The binder covered a surface built mainly from strands of a VHL domain-containing protein from Strongyloides. That surface offered an exposed strand edge, a patch of aromatic and aliphatic side chains, and several acidic residues around the rim. All structures and binding effects described here were computed, and none was measured in a laboratory.

Target sequence: MNQHSFYKPYFFDQKIYKSLIDSDEIEMRFFNRTGTKIVLYWIDYNGDYFDFCLLNCNEYIKIFSNEKNYWFVRELESGIFLNFFDRHSKTVHKKLLCSGVNFNKNINKFKVQCIDIQKCNKTLYDITLLNIIKKRININLENSELPKFMMIEINEVKSFIEENIKFCKDFLDC

Starting design, a 75-residue minibinder: SEEERTEEKIPILKFLARKFRARIYKINDDDEDDDDDEKPRPRVRFLLWKYIRIIFGDDDEDAFELFQRLIRRAR

Backbone model:
């Protein structure tokens, strides 16, 4: 796959996934094990998503929620989408989590689903792109020297980060 | 805002108020850490307020009154 870490998942621009309102109750616990700040998003009953909370390093949240509800997580500063690891089922959910899926139904009504949010292993290339964008390195002298595919990716990553900043404005210091 | 519209919004507001009673904790930390008692602003409750305003509009006072009542009961 030639896509770098900043590729948006297909569900992000589509209203295919909608949380259920009258599903069975489940307590969700999301553990931030990424070593960075993350934003947890909830997809509502109409398929619109909202920034639900900010989790600092080594924090977790208990949410009194329902099964068949959809969640995703982005790293605050980079905006990349992260994966979930379900402790009970030992399964990885790639970027989109549906609560209660793969959960053992034999456990009684006090259902608790523990999810570890996994750190992102950025490649050297990803780190280099972030450094270019973060430091606002002027590449005017090199606009004809860089390969066109790199300039395209730099602009895409920059747009991706800027979009995330708009969504997380309330969590960022200005 | 009609009374019929408010009646239709009550079940959604109840679900939102329950769902957004979430609490944030430190992983593998002692509860006696002084910093923990200073941290938990209800960041989740702020997002619930933001969601209510998007869905019901800023000038729907009945929805805002119901929201405030639901938050008091959820404390």
């Amino acid at each position: 796959m030639n896509q770098h870490s900043f590729y948006k998942p297909y569900f992000f621009d589509q209203k295919i996934y909608k949380s259920l309102i009258d599903s069975d109750e489940i307590e969700m616990r999301f553990f931030n094990r990424t070593g960075t700040k993350i934003v947890l998003y909830w997809i509502d009953y109409n398929g619109d998503y909202f920034d639900f909370c900010l989790l600092n390093c080594n924090e977790y949240i208990k949410i009194f929620s329902n099964e068949k509800n959809y969640w995703f997580v982005r790293e605050l500063e980079s905006g990349i989408f992260l994966n979930f690891f379900d402790r009970h089922s030992k399964t990885v959910h790639k970027k989109l989590l549906c609560s209660g899926v793969n959960f053992n139904k034999n456990i009684n009504k006090f259902k608790v689903q523990c999810i570890d949010i996994q750190k992102c292993n950025k490649t050297l290339y990803d780190i280099t792109l972030l450094n270019i964008i973060k430091k606002r390195i002027n590449i005017n002298l090199e606009n004809s020297e860089l390969p066109k595919f790199m300039m395209i990716e730099i602009n895409e990553v920059k747009s991706f980060i800027e979009e995330n900043i708009k969504f997380c404005k309330d969590f960022l210091d200005c | 805002s009609e009374e019929e519209r408010t009646e239709e919004k009550i079940p959604i507001l109840k679900f939102l108020a329950r769902k957004f009673r979430a609490r944030i904790y430190k992983i593998n930390d002692d509860d006696e850490d002084d910093d923990d008692d200073e941290k938990p602003r209800p960041r989740v409750r702020f997002l619930l307020w933001k969601y209510i305003r998007i869905i019901f509009g800023d000038d729907d006072e009945d929805a805002f009154e119901l929201f405030q009542r639901l938050i008091r009961r959820a404390r």

In the starting model, binder Arg23, Tyr25 and Ile27 made backbone hydrogen bonds with target Lys62, Tyr60 and Asn58, respectively. The binder's first helix lay against target Ile21, Trp42 and Phe52, and its second against target Phe50 and Asp51. Each variant was made from the best design so far and compared with it.

R23M/Y25F made predicted binding weaker. Binder Arg23 and Tyr25 had paired with the target's strand, and Tyr25 had also rested on target Tyr60 and Lys62. The edits removed a charge and a hydroxyl, but the variant could not be placed reliably, so their separate effects remained unknown.

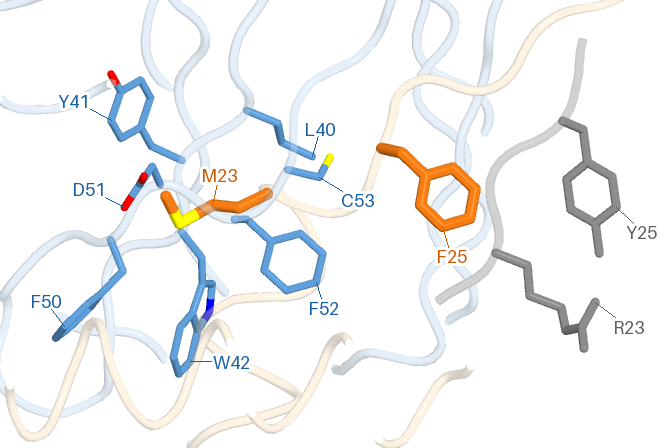
R23M/Y25F overlaid on the earlier pose near target Trp42, Phe50 and Phe52, with old side chains gray, new ones orange and target residues blue. The close-ups each come from a single predicted structure, whose polar contacts are dashed; the discussion ignores those that don't recur across predictions.

With F20I/R21A, computed binding went down sharply. Binder Phe20 had leaned on target Phe52, while Arg21 only grazed target Phe64. No dependable pose emerged. Replacing a flat ring with a branched side chain may have spoiled the aromatic packing, though the loss of arginine could also have mattered.

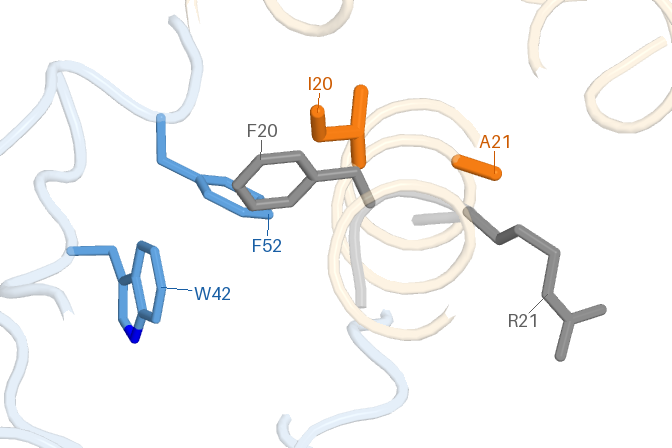
F20I/R21A overlaid on the earlier pose, with target Trp42 and Phe52.

R23L/I27Y underperformed in silico. Binder Arg23 had bonded to target Lys62 through its backbone, and Ile27 had nestled among target Phe31, Asn58, Glu59 and Tyr60. Tyrosine may have been too bulky there, but the variant's placement was too uncertain to show it.

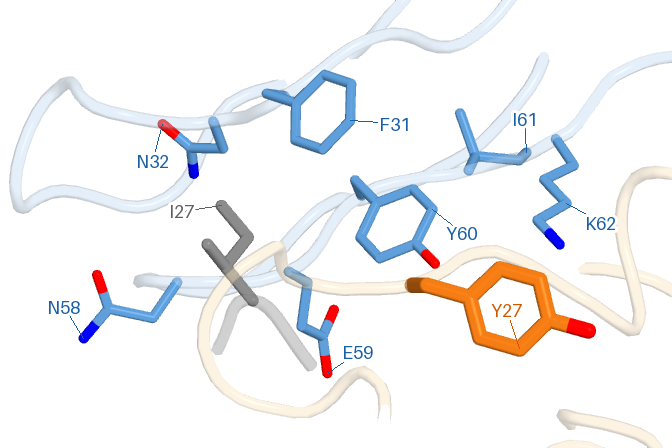
I27Y overlaid on the earlier pose, with target Phe31, Asn58 and Tyr60.

Predicted affinity decreased greatly with A22E/K50E, and no trustworthy pose was found. Binder Ala22 had sat against target Phe52, Ile61 and Ile63, a poor environment for a charge. Binder Lys50 had formed a salt bridge with target Asp51, which glutamate would be expected to repel. Either edit could have caused the loss.

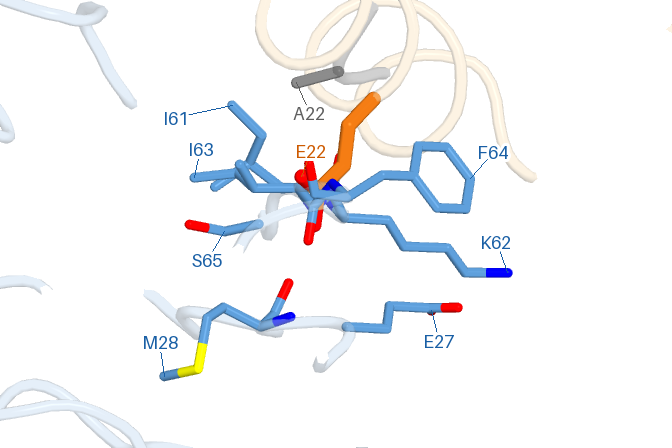
A22E overlaid on the earlier pose, with target Ile61, Lys62 and Ile63.

R43F/I54F was superior by the score and became the best design so far. Binder Arg43 had made a salt bridge with target Glu59 and a hydrogen bond to the backbone of target Leu54, whereas Phe43 lay against target Phe52. Binder position 54 switched its contact from target Phe50 to Asp48. Elsewhere, binder Ile12 reached target Ile21 and binder Arg18 bonded to the backbone of target Phe64. Added nonpolar burial plausibly outweighed the lost polar bonds.

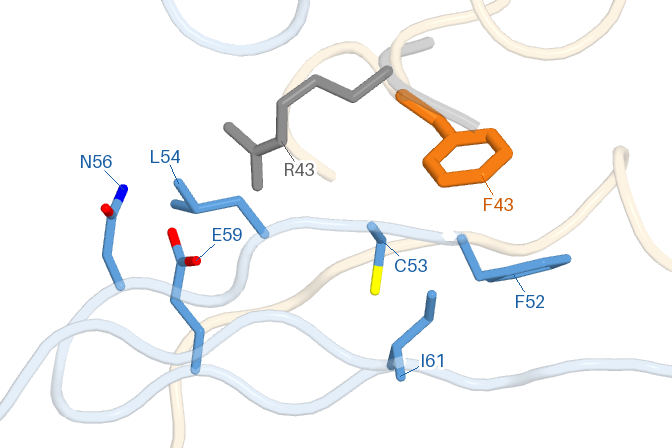
R43F, with target Phe52, Leu54 and Glu59.

A22R/D33E made predicted binding much weaker, and the binder's position became uncertain. Binder Asp33 had no lasting target contact and its edit was conservative, so suspicion fell on position 22. Like glutamate earlier, arginine probably brought too much size and charge to the site beside target Phe52, Ile61 and Ile63.

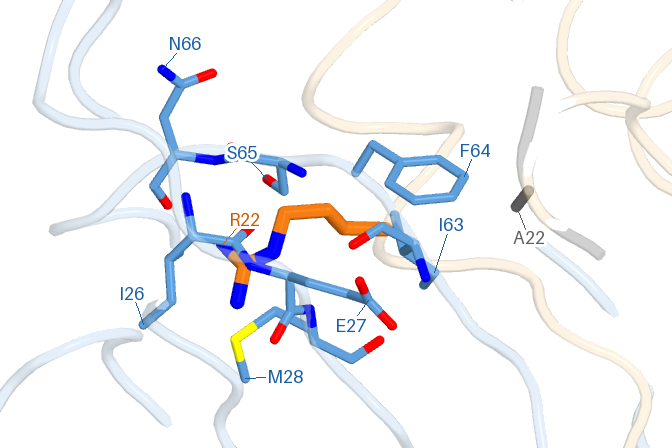
A22R overlaid on the earlier pose, with target Ile63, Phe64 and Ser65.

Y25F/F46W was far inferior by the score and gave no reliable pose. Binder Tyr25 had lain on target Tyr60 and Lys62, and binder Phe46 against target Asp170 and Cys174. The hydroxyl may have been useful or the tryptophan too large. Y25F had now appeared in two losses, though never alone.

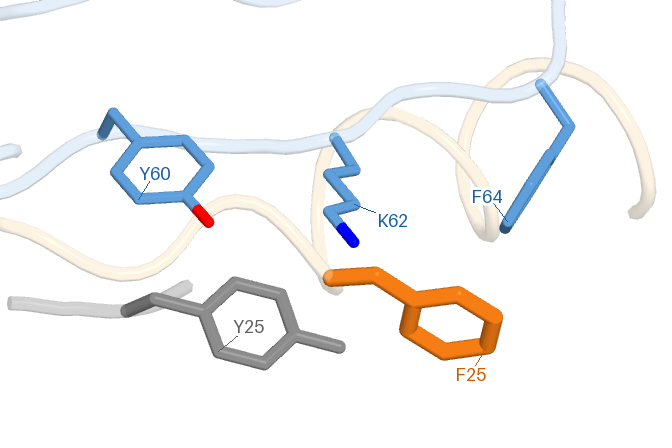
Y25F overlaid on the earlier pose, with target Tyr60, Lys62 and Phe64.

Computed binding went down with L16W/I27F. Binder Trp16 touched target Trp42 as leucine had, and Phe27 kept isoleucine's contacts while adding target Asn32 and Arg33. However, hydrogen bonds from binder Lys19 to target Asn69 and from binder Tyr51 to target Asp44 disappeared. The larger rings may have nudged their surroundings out of place, so touching more of the target did not ensure a gain.

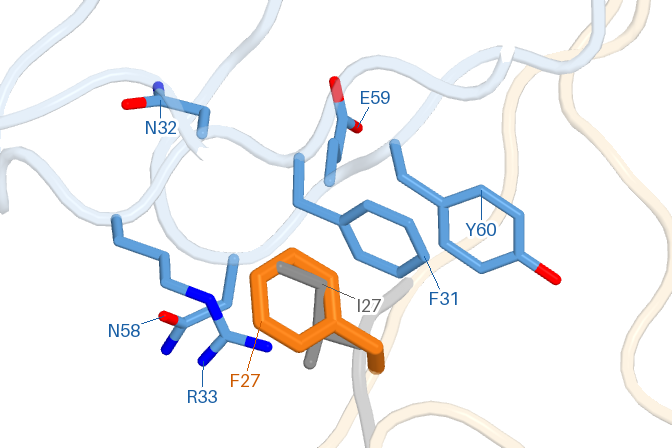
I27F, with target Phe31, Asn32, Arg33 and Tyr60.

With P11L/K19M, predicted affinity increased, and both edits were carried forward. Binder Pro11 had only brushed target Ile21, while Leu11 settled against it. Binder Lys19 had lain among target Trp42, Phe52, Ile63 and Ser65, hydrogen bonding to target Tyr45 and Asn69. Met19 gave up those bonds, kept the packing and reached target Trp71. An uncharged, flexible side chain probably suited this largely hydrophobic pocket, although leucine, which favors helices more than proline does, may have contributed too.

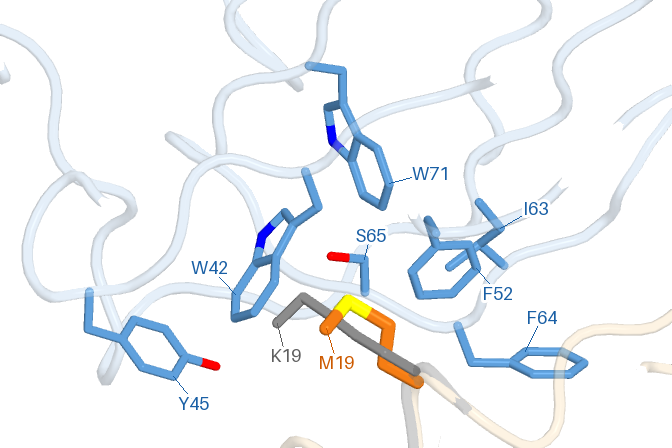
K19M, with target Trp42, Phe52, Ile63 and Trp71.

F15A/K50R outperformed the best design so far in silico and replaced it. Binder Phe15 had contacted target Ile21 and Asn66, whereas Ala15 merely skimmed target Ile21 and Tyr45. Binder Arg50 kept lysine's salt bridge with target Asp51 but lacked the one with Asp170. Binder Phe43 moved from target Phe52 to Phe171, and binder Ile27 gained target Arg33. These contacts offered no clear explanation for the gain.

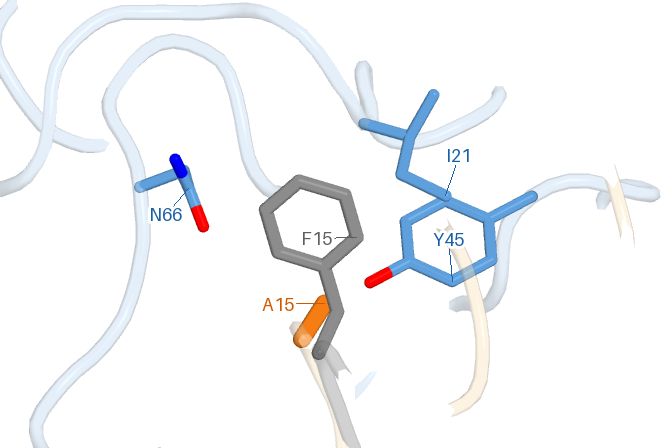
F15A, with target Ile21, Tyr45 and Asn66.

Predicted binding was weaker with R18M/I27E. Binder Arg18 had formed a salt bridge with target Glu25 and a hydrogen bond with target Asn66. In the variant the pose shifted: Met18 entered the pocket of target Trp42, Phe52 and Trp71, and binder Ile12 and Leu16 lost their contacts. Binder Glu27 traded some packing for a salt bridge with target Arg33. Arginine's polar bonds may have been holding the first helix in register.

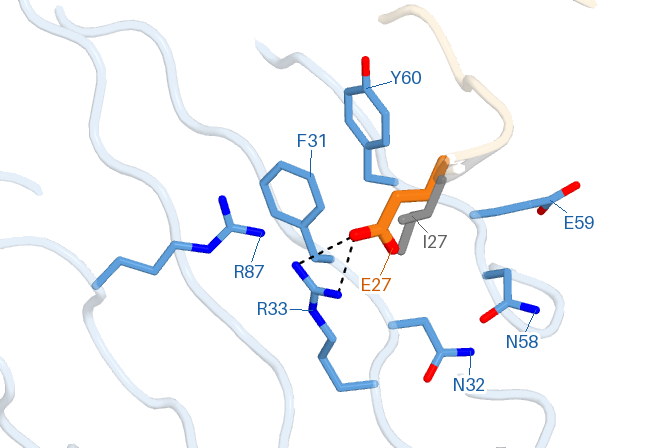
I27E, with target Phe31, Arg33 and Tyr60.

I27E/D33E left computed binding about the same and was not kept. Binder Glu27 lost isoleucine's packing but retained the backbone bond to target Asn58 and paired with target Arg33, perhaps an even trade. Binder position 33 still had no steady partner. This tolerance pointed to R18M as the likelier cause of the preceding loss, and to A22R rather than D33E in the earlier one.

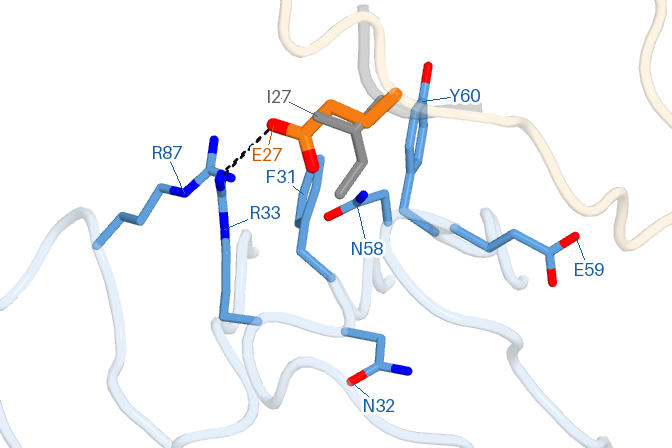
I27E, with target Arg33, Asn58 and Tyr60.

Predicted affinity hardly changed with I24V/D33E, so the best design so far stood. Binder Val24, though smaller by one carbon, met the same target residues as isoleucine: Leu55, Glu59 and Ile61. Binder Glu33 only grazed target Tyr60. Both isoleucine and valine are branched residues that favor strands, which may explain why they seemed interchangeable.

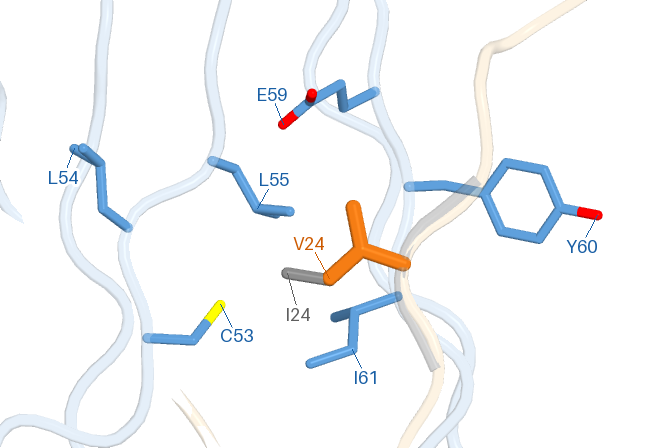
I24V, with target Leu55, Glu59 and Ile61.

Computed binding went up with L47I/L48F, making this the best design so far. Binder Ile47 kept leucine's contacts with target Phe50 and Phe171 and exchanged target Asp51 for Phe52. Binder Leu48 had touched target Phe50, while Phe48 spanned both Phe50 and Phe52. Binder Val44 also reached target Cys174. Together the edits appeared to cover the aromatic patch more fully, though neither was tested alone.

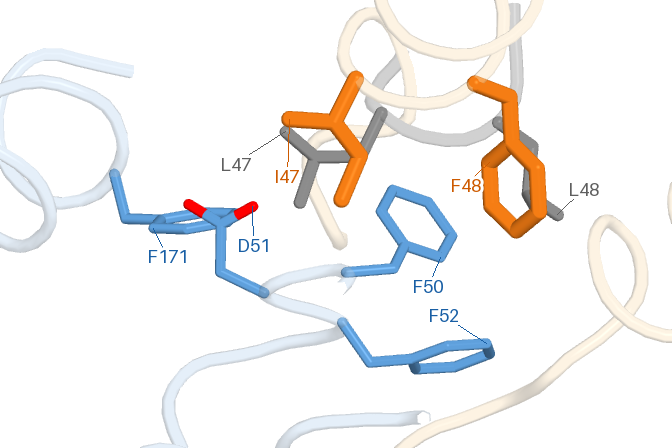
L47I/L48F, with target Phe50, Asp51, Phe52 and Phe171.

I27E/I55K was about level by the score and was set aside. Binder Glu27 again formed a salt bridge with target Arg33, this time keeping contact with target Phe31 and Tyr60. Binder Ile55 had lightly touched target Asp44, and Lys55 made similarly faint contact with target Asp44 and Asn46. The new ion pair apparently did no more than offset the reduced packing.

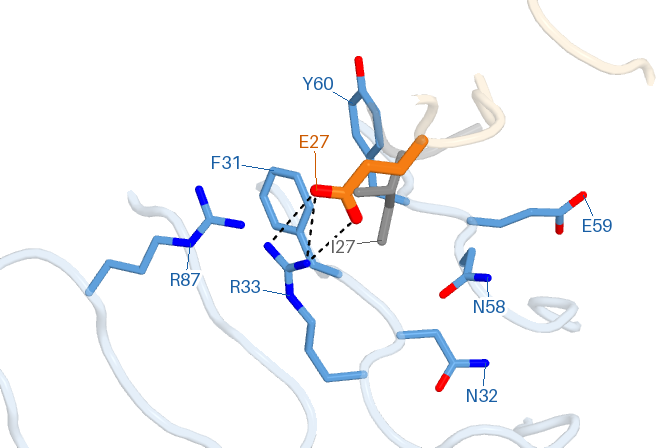
I27E, with target Phe31, Arg33 and Asn58.

K39E/I55K made no clear difference to predicted binding and was not carried forward. Binder position 39 had no stable target contact with either charge. Binder Lys55 now formed salt bridges with target Asp44 and Asp48, replacing isoleucine's faint contact. Such pairs at the rim may gain little because water already solvates the charges well.

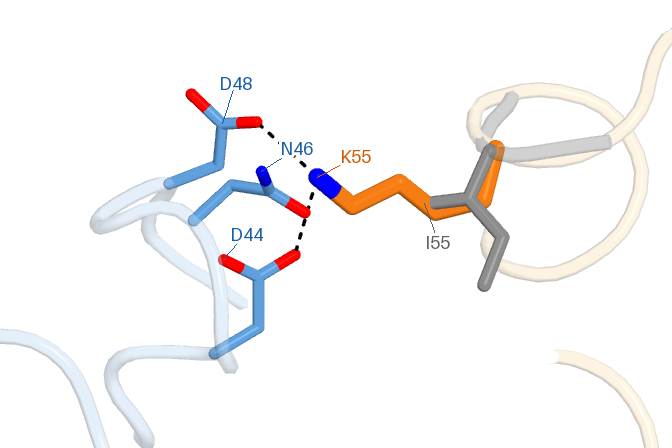
I55K, with target Asp44, Asn46 and Asp48.

The best design overall carried P11L/F15A/K19M/R43F/L47I/L48F/K50R/I54F. Its predicted binding was much stronger than that of the starting design, and its interface was modelled with confidence.

Final design: SEEERTEEKILILKALARMFRARIYKINDDDEDDDDDEKPRPFVRFIFWRYIRFIFGDDDEDAFELFQRLIRRAR

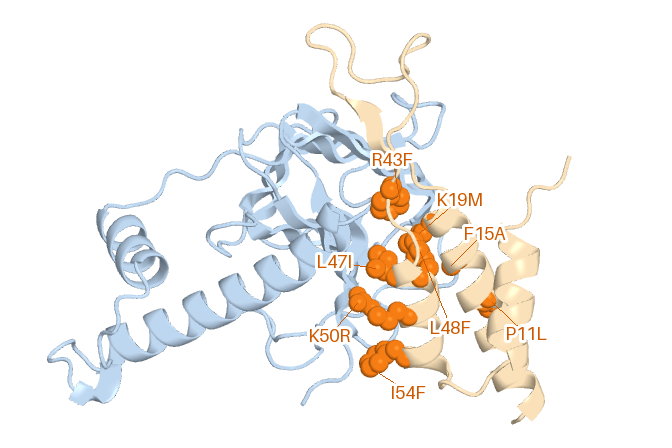
The whole final complex, with the target pale blue, the binder pale orange and side chains that differ from the start shown as orange spheres.

Against this target, the predictions favored backbone pairing through binder positions 23, 25 and 27, flanked by hydrophobic packing. The preferred binder had a small alanine at 22, methionine at 19 in the pocket by target Trp42, and leucine at 11 against target Ile21. Isoleucine at 47 and phenylalanine at 48 covered target Phe50 and Phe52, with phenylalanines at 43 and 54 nearby. Its polar anchors included binder Arg18 to target Glu25, binder Arg50 to target Asp51 and Asp170, and binder Tyr51 to target Asp44. The binder tolerated isoleucine or valine at 24, isoleucine or glutamate at 27, and alanine at 15.

The predictions disfavored large charged residues at binder position 22 most clearly. With less certainty, because the edits came in pairs, they argued against replacing binder Arg18, Phe20, Arg23 or Tyr25, placing an acid at 50, or adding bulkier rings at 16, 27 and 46. Extra salt bridges at the rim brought no evident computed benefit.